# Reading the interface of a minibinder and a DUF1499 protein

A tyrosine stands out on the strands of the target, a DUF1499 domain-containing protein, offering an aromatic ring among acidic, hydroxyl-bearing and aliphatic side chains. A 63-residue minibinder lays two helices across this surface. All structures and binding outcomes here come from computation, and none has been measured.

Target: MSLKRNLVGLLRSHEGTSDRAKEPALKTRYYNLSKEKGWEEVSSTLKKIPGFKVLHEVKSVGEITLEKKTAFGRTLDITVSVLSTSPTRCAVDIYSASRGSLGDLGANYRVIQRLYESMDKKIGKYKID

Starting binder: MTNKEKLEVLYAGKLGLEALIVDLNASGGGDAREQFYEAREARAALTRIHMTVVRLKVEEQAQ

Computed backbone of the complex, before any changes:
Amino acid sequence: MSLKRNLVGLLRSHEGTSDRAKEPALKTRYYNLSKEKGWEEVSSTLKKIPGFKVLHEVKSVGEITLEKKTAFGRTLDITVSVLSTSPTRCAVDIYSASRGSLGDLGANYRVIQRLYESMDKKIGKYKID
Amino acid sequence: MTNKEKLEVLYAGKLGLEALIVDLNASGGGDAREQFYEAREARAALTRIHMTVVRLKVEEQAQ
């Protein structure tokens, strides 16, 4: 993780994962699980993490929306997307944004890391490197 | 368009991109590679608008 990315992250109001992310922690994660099985594991994990509230799920689209309240009364809006890449593989992306106009002090980045870490306690054995 | 209609369009777009990605992965060949990357780039753009989808859903629940 580069120092430049950490400093820029402190000033940003959002973070998201992608295949082209330079930071390894922000790359899309792929799993040897069908979309259906990946969804089941991700959904159950997200509903159990303290401090996060699942607001809505659209299983057919593979989308889960959450919120997390942080210090100073801020709210993070989080979207987790489970997407089929083949009949036996899926991709999981996470996007997190702070409400308001101030920088997030790295909160969005840390939330993405925490959510992936929590998921990978269950599905990390299926992760494709 | 209403907020509900916007959500429906976004979800249809996400499902279409998913189907395209699956098909292009199954094809594999060199001619399909650029279309595969373009579909993945479009999916990344949809990820960036996920916060809009969350906001629209919150607005609907608050009404």
């Amino acid at each position: 993780m580069s120092l430049k990315r950490n400093l820029v992250g402190l000033l940003r109001s959002h973070e998201g994962t992608s295949d082209r992310a330079k930071e390894p922690a922000l790359k899309t994660r792929y799993y040897n699980l069908s979309k259906e099985k990946g969804w089941e594991e991700v959904s159950s994990t997200l509903k159990k993490i303290p401090g996060f509230k699942v607001l809505h799920e659209v299983k057919s689209v593979g989308e889960i929306t959450l919120e997390k309240k942080t210090a100073f009364g801020r709210t993070l809006d989080i979207t987790v997307s489970v997407l089929s890449t083949s009949p036996t593989r899926c991709a999981v992306d996470i996007y997190s944004a702070s409400r308001g106009s101030l920088g997030d002090l790295g909160a969005n980045y840390r939330v993405i890391q925490r959510l992936y870490e929590s998921m990978d306690k269950k599905i990390g054995k299926y992760k494709i490197d | 368009m209403t907020n509900k209609e916007k959500l429906e369009v976004l979800y249809a777009g996400k499902l279409g991109l998913e189907a395209l990605i699956v098909d292009l992965n199954a094809s594999g060949g060199g001619d399909a590679r650029e279309q595969f990357y373009e579909a993945r780039e479009a999916r990344a753009a949809l990820t960036r608008i996920h916060m809009t989808v969350v906001r629209l859903k919150v607005e609907e629940q608050a009404q």

That tyrosine is Y95. Binder helix 2 runs past it and the target's D77, T79, D19 and R20, while helix 1 meets the target's V61, K35 and L83 to S86. Each step mutates the best design so far and is judged against it.

## The V61 loop and the Y95 patch

Q: Does Y11->N improve predicted recognition of the target?

A: No, it worsens greatly. Binder Y11, on helix 1, rests against target V58 and V61, and the asparagine variant cannot be placed reliably. The starting design may depend on that ring covering the valines.

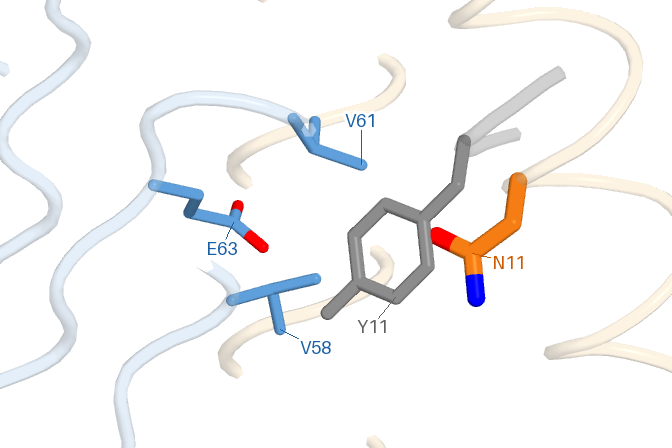
Y11->N laid onto the earlier pose, with the old side chain gray, the new one orange, and target V58, V61 and E63 blue. Dashes in these pictures mark polar contacts in a single prediction; the discussion ignores those that don't recur across predictions.

Q: Is predicted binding preserved, improved or reduced following M51->T?

A: Sharply reduced. From helix 2, M51 lies across target D77, I78, T79 and Y95. Threonine leaves the pose uncertain, perhaps because this design needs methionine's reach.

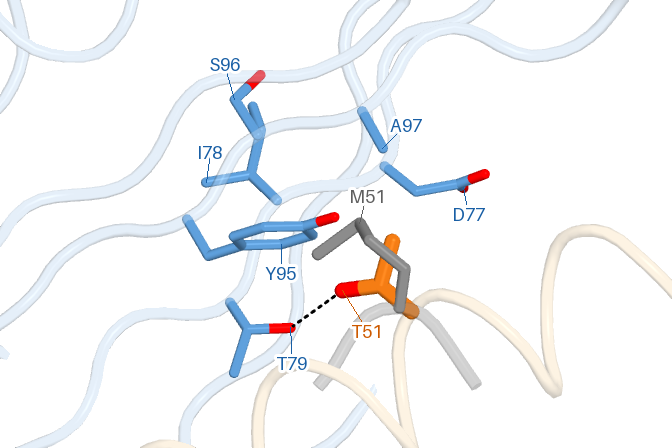
M51->T with target D77, I78, T79, Y95, S96 and A97.

Q: Should the R48->L variant be expected to bind worse than the best design so far?

A: Yes, far worse, so the start remains the reference. Binder R48 leans on target Y95, and no dependable pose emerges with leucine. A branched hydrocarbon may be a poor substitute for a long, polar-tipped chain here.

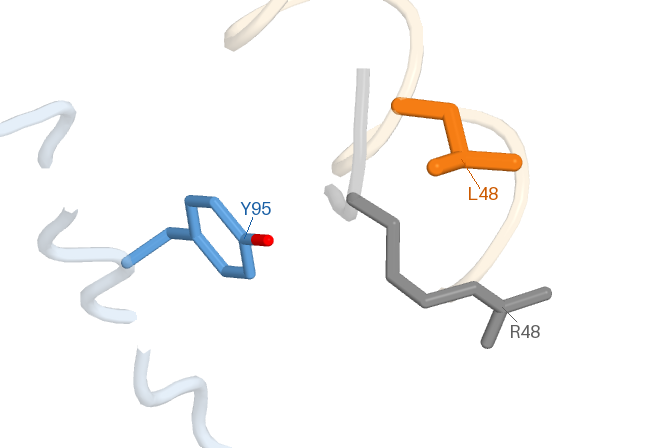
R48->L laid onto the earlier pose, beside target Y95.

## Around H56 and across the strands

Q: Does K57->Y confer better recognition in the model?

A: Yes, far better, and the mutation is carried forward. K57, late in helix 2, has no lasting target contact, whereas tyrosine settles against target H56. Ring-to-ring contact plausibly anchors this end of the helix. Binder V54 also meets H56, binder E34 forms a salt bridge with target R20, and binder R40 hydrogen-bonds to target T28, although binder V22 leaves target S86.

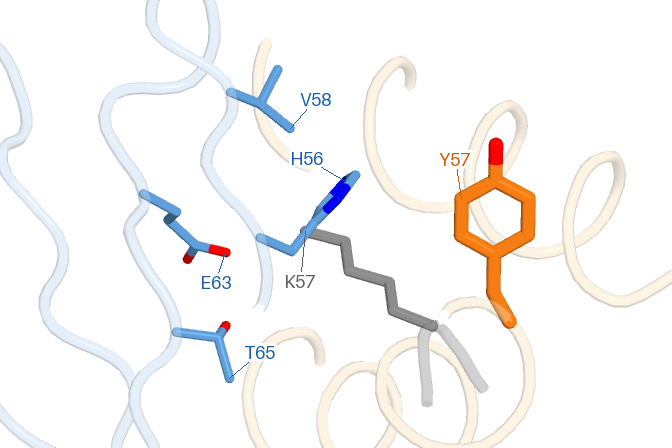
K57->Y with target H56, V58, E63 and T65.

Q: Is modelled binding preserved, improved or reduced after L15->F/E38->M?

A: Greatly reduced. Binder L15 sits against target V61, but the bulkier phenylalanine only grazes S60. Binder E38 pairs with target R20, a salt bridge that methionine cannot make. Binder R43 gains a hydrogen bond to the V61 backbone, while binder V58 loses target L55. Either mutation could be responsible.

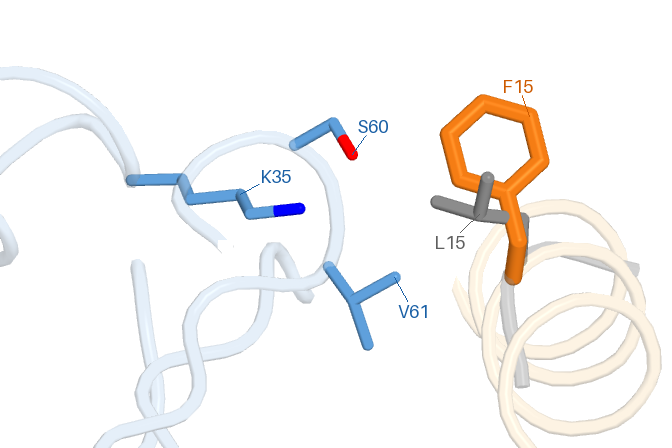
L15->F with target K35, S60 and V61.

Q: Is the V54->H variant expected to bind worse than the best design so far?

A: Yes, worse. Binder V54 fits against target H56 and T65, while histidine merely brushes H56. Binder T47 gains contact with target E63, but binder Y57 and V58 lose target H56 and L55. The larger, polar ring seems to unsettle its neighbours.

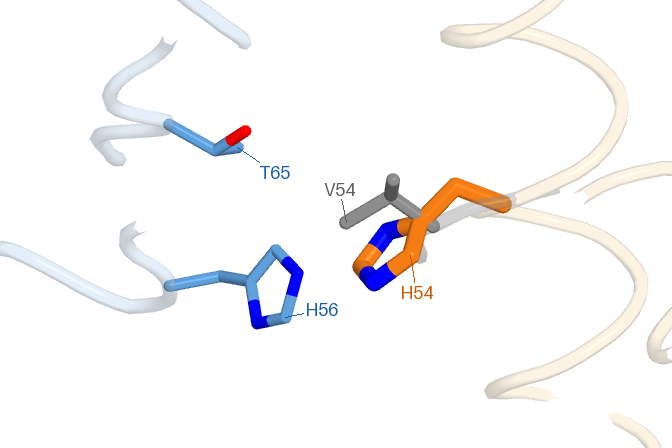
V54->H with target H56 and T65.

Q: Does R48->Q/H50->R improve computed recognition?

A: No, it falls steeply. Beforehand, binder R48 rests on target Y95 and binder H50 skims target E63, T65 and T79. Afterwards there is no trustworthy pose, so the contacts cannot say which mutation does the damage.

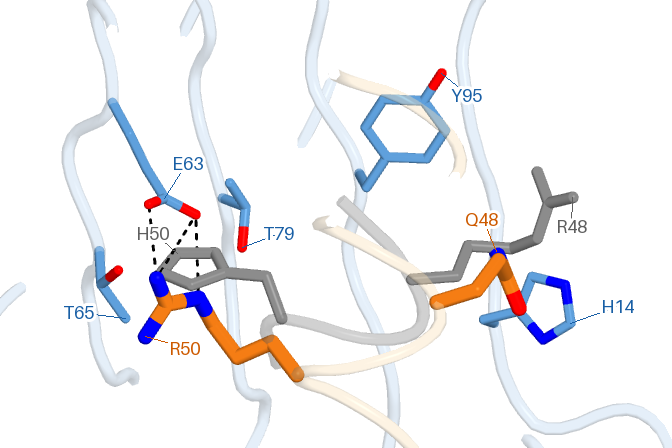
R48->Q/H50->R with target H14, E63, T65, T79 and Y95.

## From V61 to the T79 strand

Q: With Y57 in the binder, is predicted binding preserved, improved or reduced following Y11->N?

A: Improved, and N11 is kept. Here Y11 hydrogen-bonds to target H56 and touches target V58 and V61, while asparagine retains just V61. Binder H50 gains a hydrogen bond to target T65, and binder R55 loses its salt bridge with target D77. The same mutation is very costly in the starting design, so Y57 may have made the ring at 11 dispensable by engaging H56 itself.

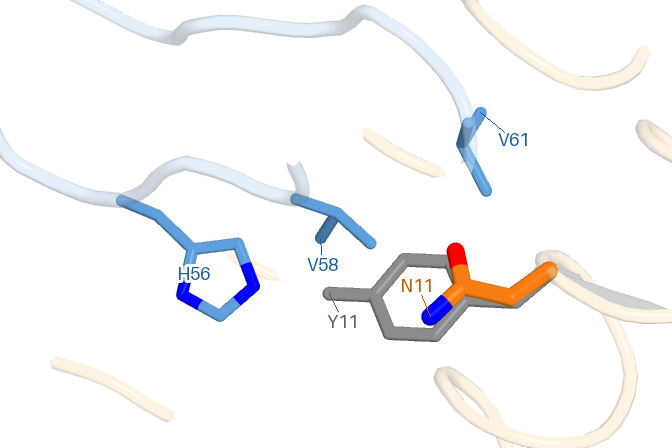
Y11->N with target H56, V58 and V61.

Q: Should we expect E38->A/T47->S to bind worse than the best design so far?

A: Yes, worse. Alanine gives up binder E38's faint contact with target R20. Serine keeps binder T47's hydrogen bond to target E63 and adds one to S81 but, lacking the methyl group, no longer rests on T79. Target L83 exchanges binder R43 for E18, and binder V54 and R55 regain target T65 and D77. Lost packing may matter, though neither mutation is tested alone.

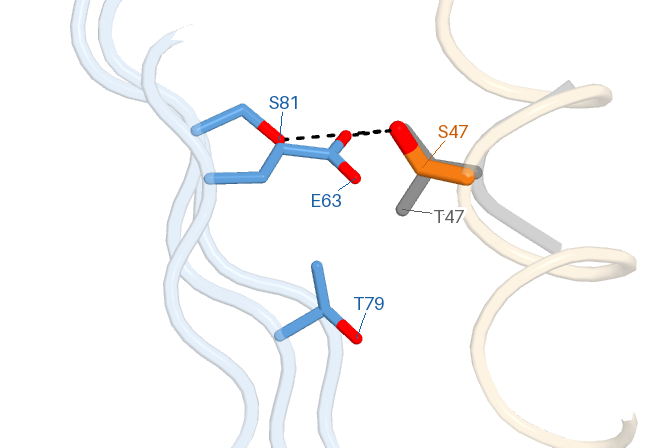
T47->S with target E63, T79 and S81.

Q: Does L7->G give better predicted recognition?

A: No, it worsens. L7, early in helix 1, only grazes target H56, and glycine has no steady partner. Despite gains elsewhere, binder H50 loses its bond to target T65 and binder M51 leaves target T79. Glycine's flexibility may also weaken the helix.

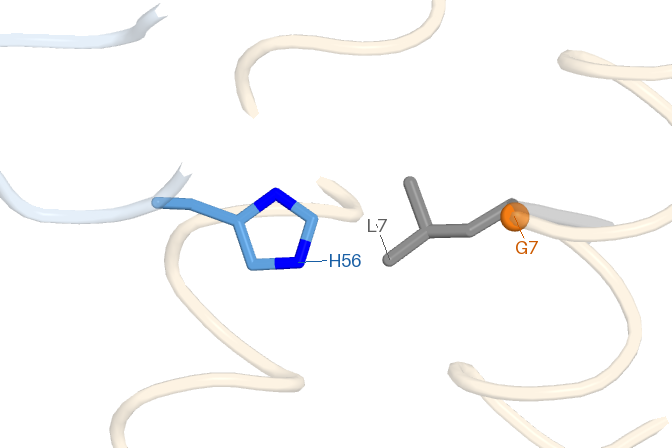
L7->G with target H56.

Q: Is computed binding preserved, improved or reduced following M51->Q?

A: Preserved, and M51 stays. Glutamine still lies against target D77 and Y95, drops I78, and hydrogen-bonds to the side chain and backbone of T79. Binder T47, V54 and R55 also gain contacts. The polar bonds may roughly repay the lost nonpolar packing.

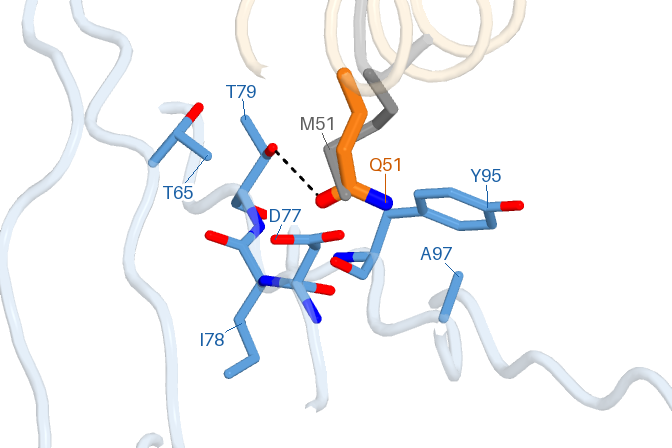
M51->Q with target T65, D77, I78, T79, Y95 and A97.

## The edges at K35 and L55

Q: Is the E18->D variant predicted to bind worse than the best design so far?

A: Yes, worse. From helix 1, E18 forms a salt bridge with target K35 and a hydrogen bond to the backbone of target S84. Aspartate makes neither and only brushes target V61 and L83. It has the same charge but is one carbon shorter, so reach is the likely issue.

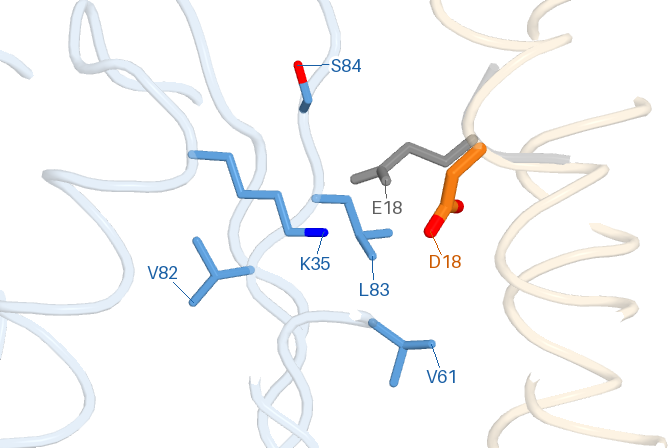
E18->D with target K35, V61, V82, L83 and S84.

Q: Does V58->L in the binder improve modelled recognition?

A: No, it is essentially unaffected, and valine stays. Either side chain gives target L55 a nonpolar partner. With leucine, binder E18, I21 and R40 meet target L83 while binder Y57 leaves target H56, changes that may cancel out.

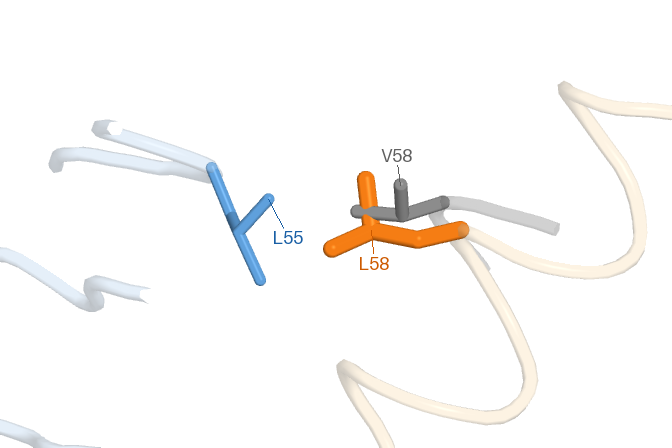
Binder V58->L with target L55.

## Helix 2 along Y95 and its charged surroundings

Q: Is predicted binding preserved, improved or reduced after R48->M?

A: Heavily reduced. Arginine lies against target Y95, but the methionine variant finds no convincing placement. Since methionine is long and unbranched yet fares like leucine, loss of the polar tip looks a likelier cause than shape.

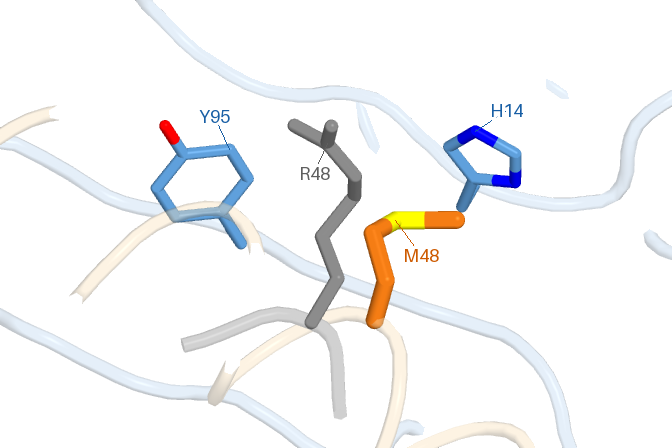
R48->M with target H14 and Y95.

Q: Should H50->A/M51->T be expected to bind worse than the best design so far?

A: No, it is predicted to bind better, and both mutations are carried forward. Alanine gives up binder H50's hydrogen bond to target T65. Threonine keeps contact with target D77 and Y95, loses I78 and hydrogen-bonds to T79. Binder T47 and V54 now press against target E63 and T65, and binder R55 pairs with D77 again.

Smaller side chains may let helix 2 sit more snugly. M51->T alone is very costly in the starting design, so its effect appears to depend on its surroundings, and neither mutation can take sole credit.

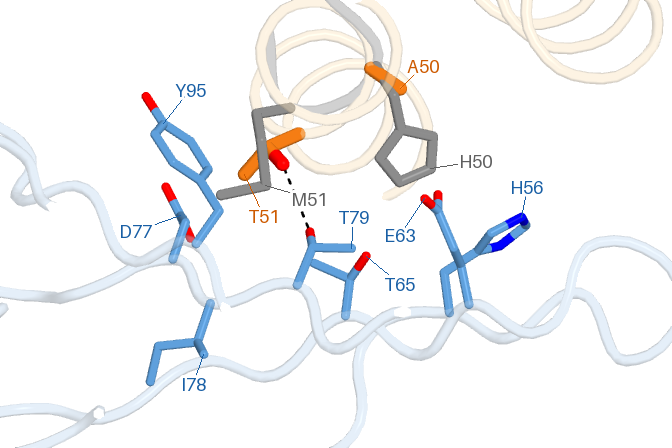
H50->A/M51->T with target H56, E63, T65, D77, I78, T79 and Y95.

Q: Does R40->K confer improved recognition in the model?

A: No, it is about the same, and R40 stays. Lysine keeps the salt bridges with target D19 and D93 but loses arginine's hydrogen bonds to target T28 and Y30. Positive charge therefore seems the main requirement.

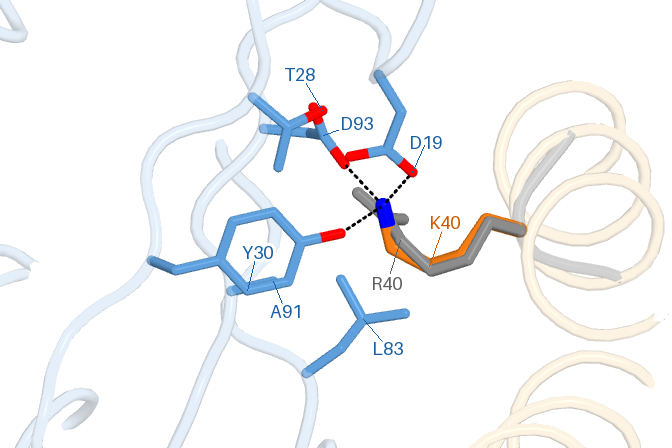
R40->K with target D19, T28, Y30, L83, A91 and D93.

Q: Is computed binding preserved, improved or reduced following E59->Q?

A: Preserved, and E59 stays. Near the end of helix 2, both side chains make only glancing contact with target R99, so the negative charge appears to add little.

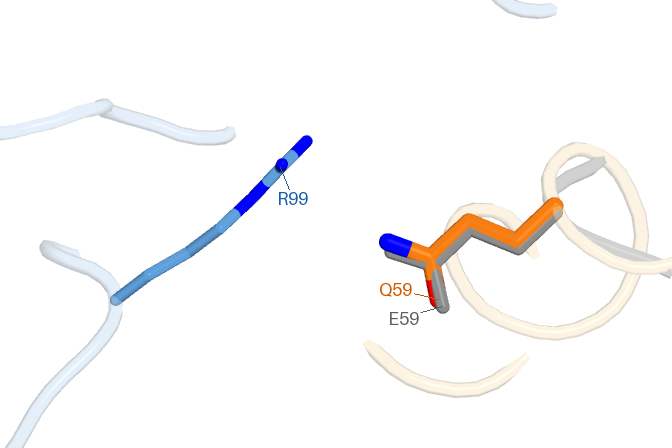
E59->Q with target R99.

Q: Is the R48->Q variant expected to bind worse than the best design so far?

A: No, about the same, and it is not adopted. Glutamine rests on target Y95 as arginine does, so charge seems unnecessary here. That casts suspicion on H50->R in the earlier pair, although the surrounding binder has since changed.

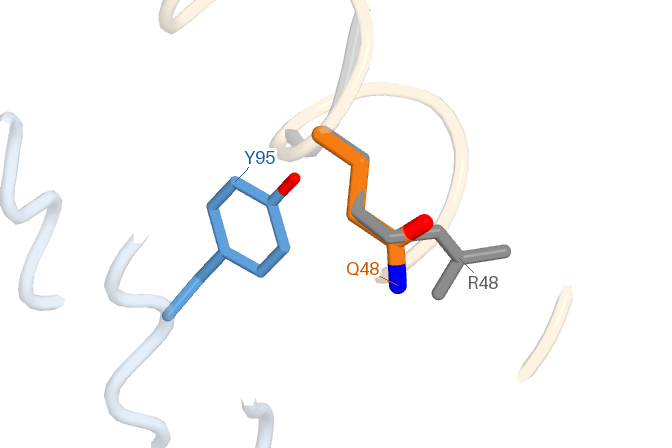
R48->Q with target Y95.

Q: Does R48->K improve predicted recognition?

A: No, it is much the same, and R48 stays. Lysine also lies against target Y95. The tolerated residues share a flexible stem and a polar tip, though leucine and methionine were tried only in earlier designs.

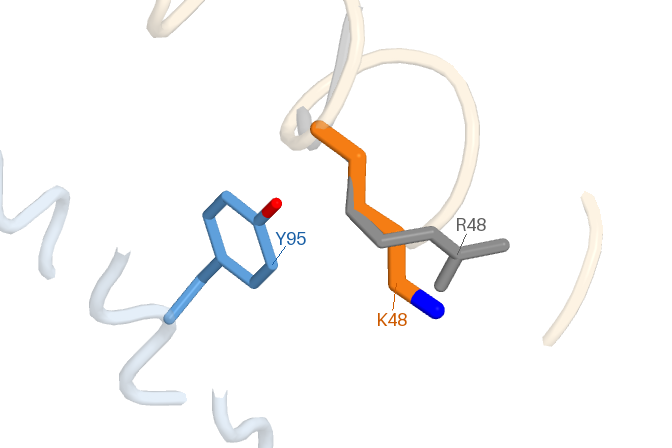
R48->K with target Y95.

## The whole interface

The best design overall carries Y11->N/H50->A/M51->T/K57->Y. It is predicted to bind far better than the start, with a confidently modelled interface.

Final binder: MTNKEKLEVLNAGKLGLEALIVDLNASGGGDAREQFYEAREARAALTRIATTVVRLYVEEQAQ

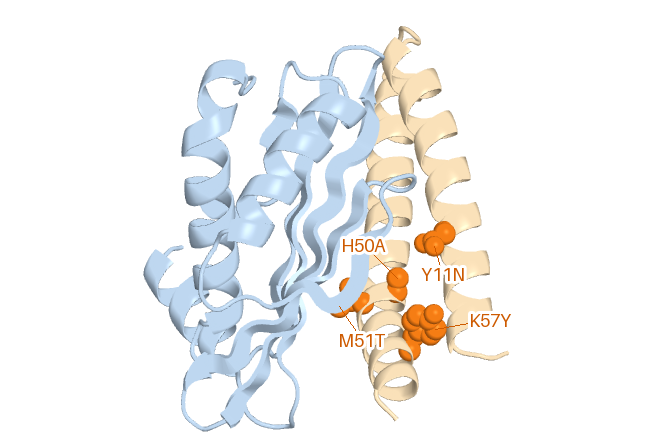
The final complex, with the target pale blue, the binder pale orange, and side chains that differ from the start as orange spheres.

On helix 1, the predictions favor a full-length glutamate at 18 to reach target K35 and the S84 backbone. Binder L15 and N11 cover target V61, and binder K14 pairs with target E63. Asparagine at 11 is favored only once Y57 is present.

On helix 2, they favor tyrosine at 57 against target H56, compact valine at 54, and valine or leucine at 58 against target L55. Position 48 suits a long, polar-tipped side chain on target Y95, and position 40 a positive charge facing target D19 and D93. Alanine at 50 and threonine at 51 do well together, with binder T47 and R55 engaging target E63 and D77.

The predictions argue against glycine at 7, aspartate at 18, leucine or methionine at 48 and histidine at 54, as well as the pairs L15->F/E38->M, E38->A/T47->S and R48->Q/H50->R. They also caution against shrinking 11 or 51 in a design that lacks support elsewhere in the interface.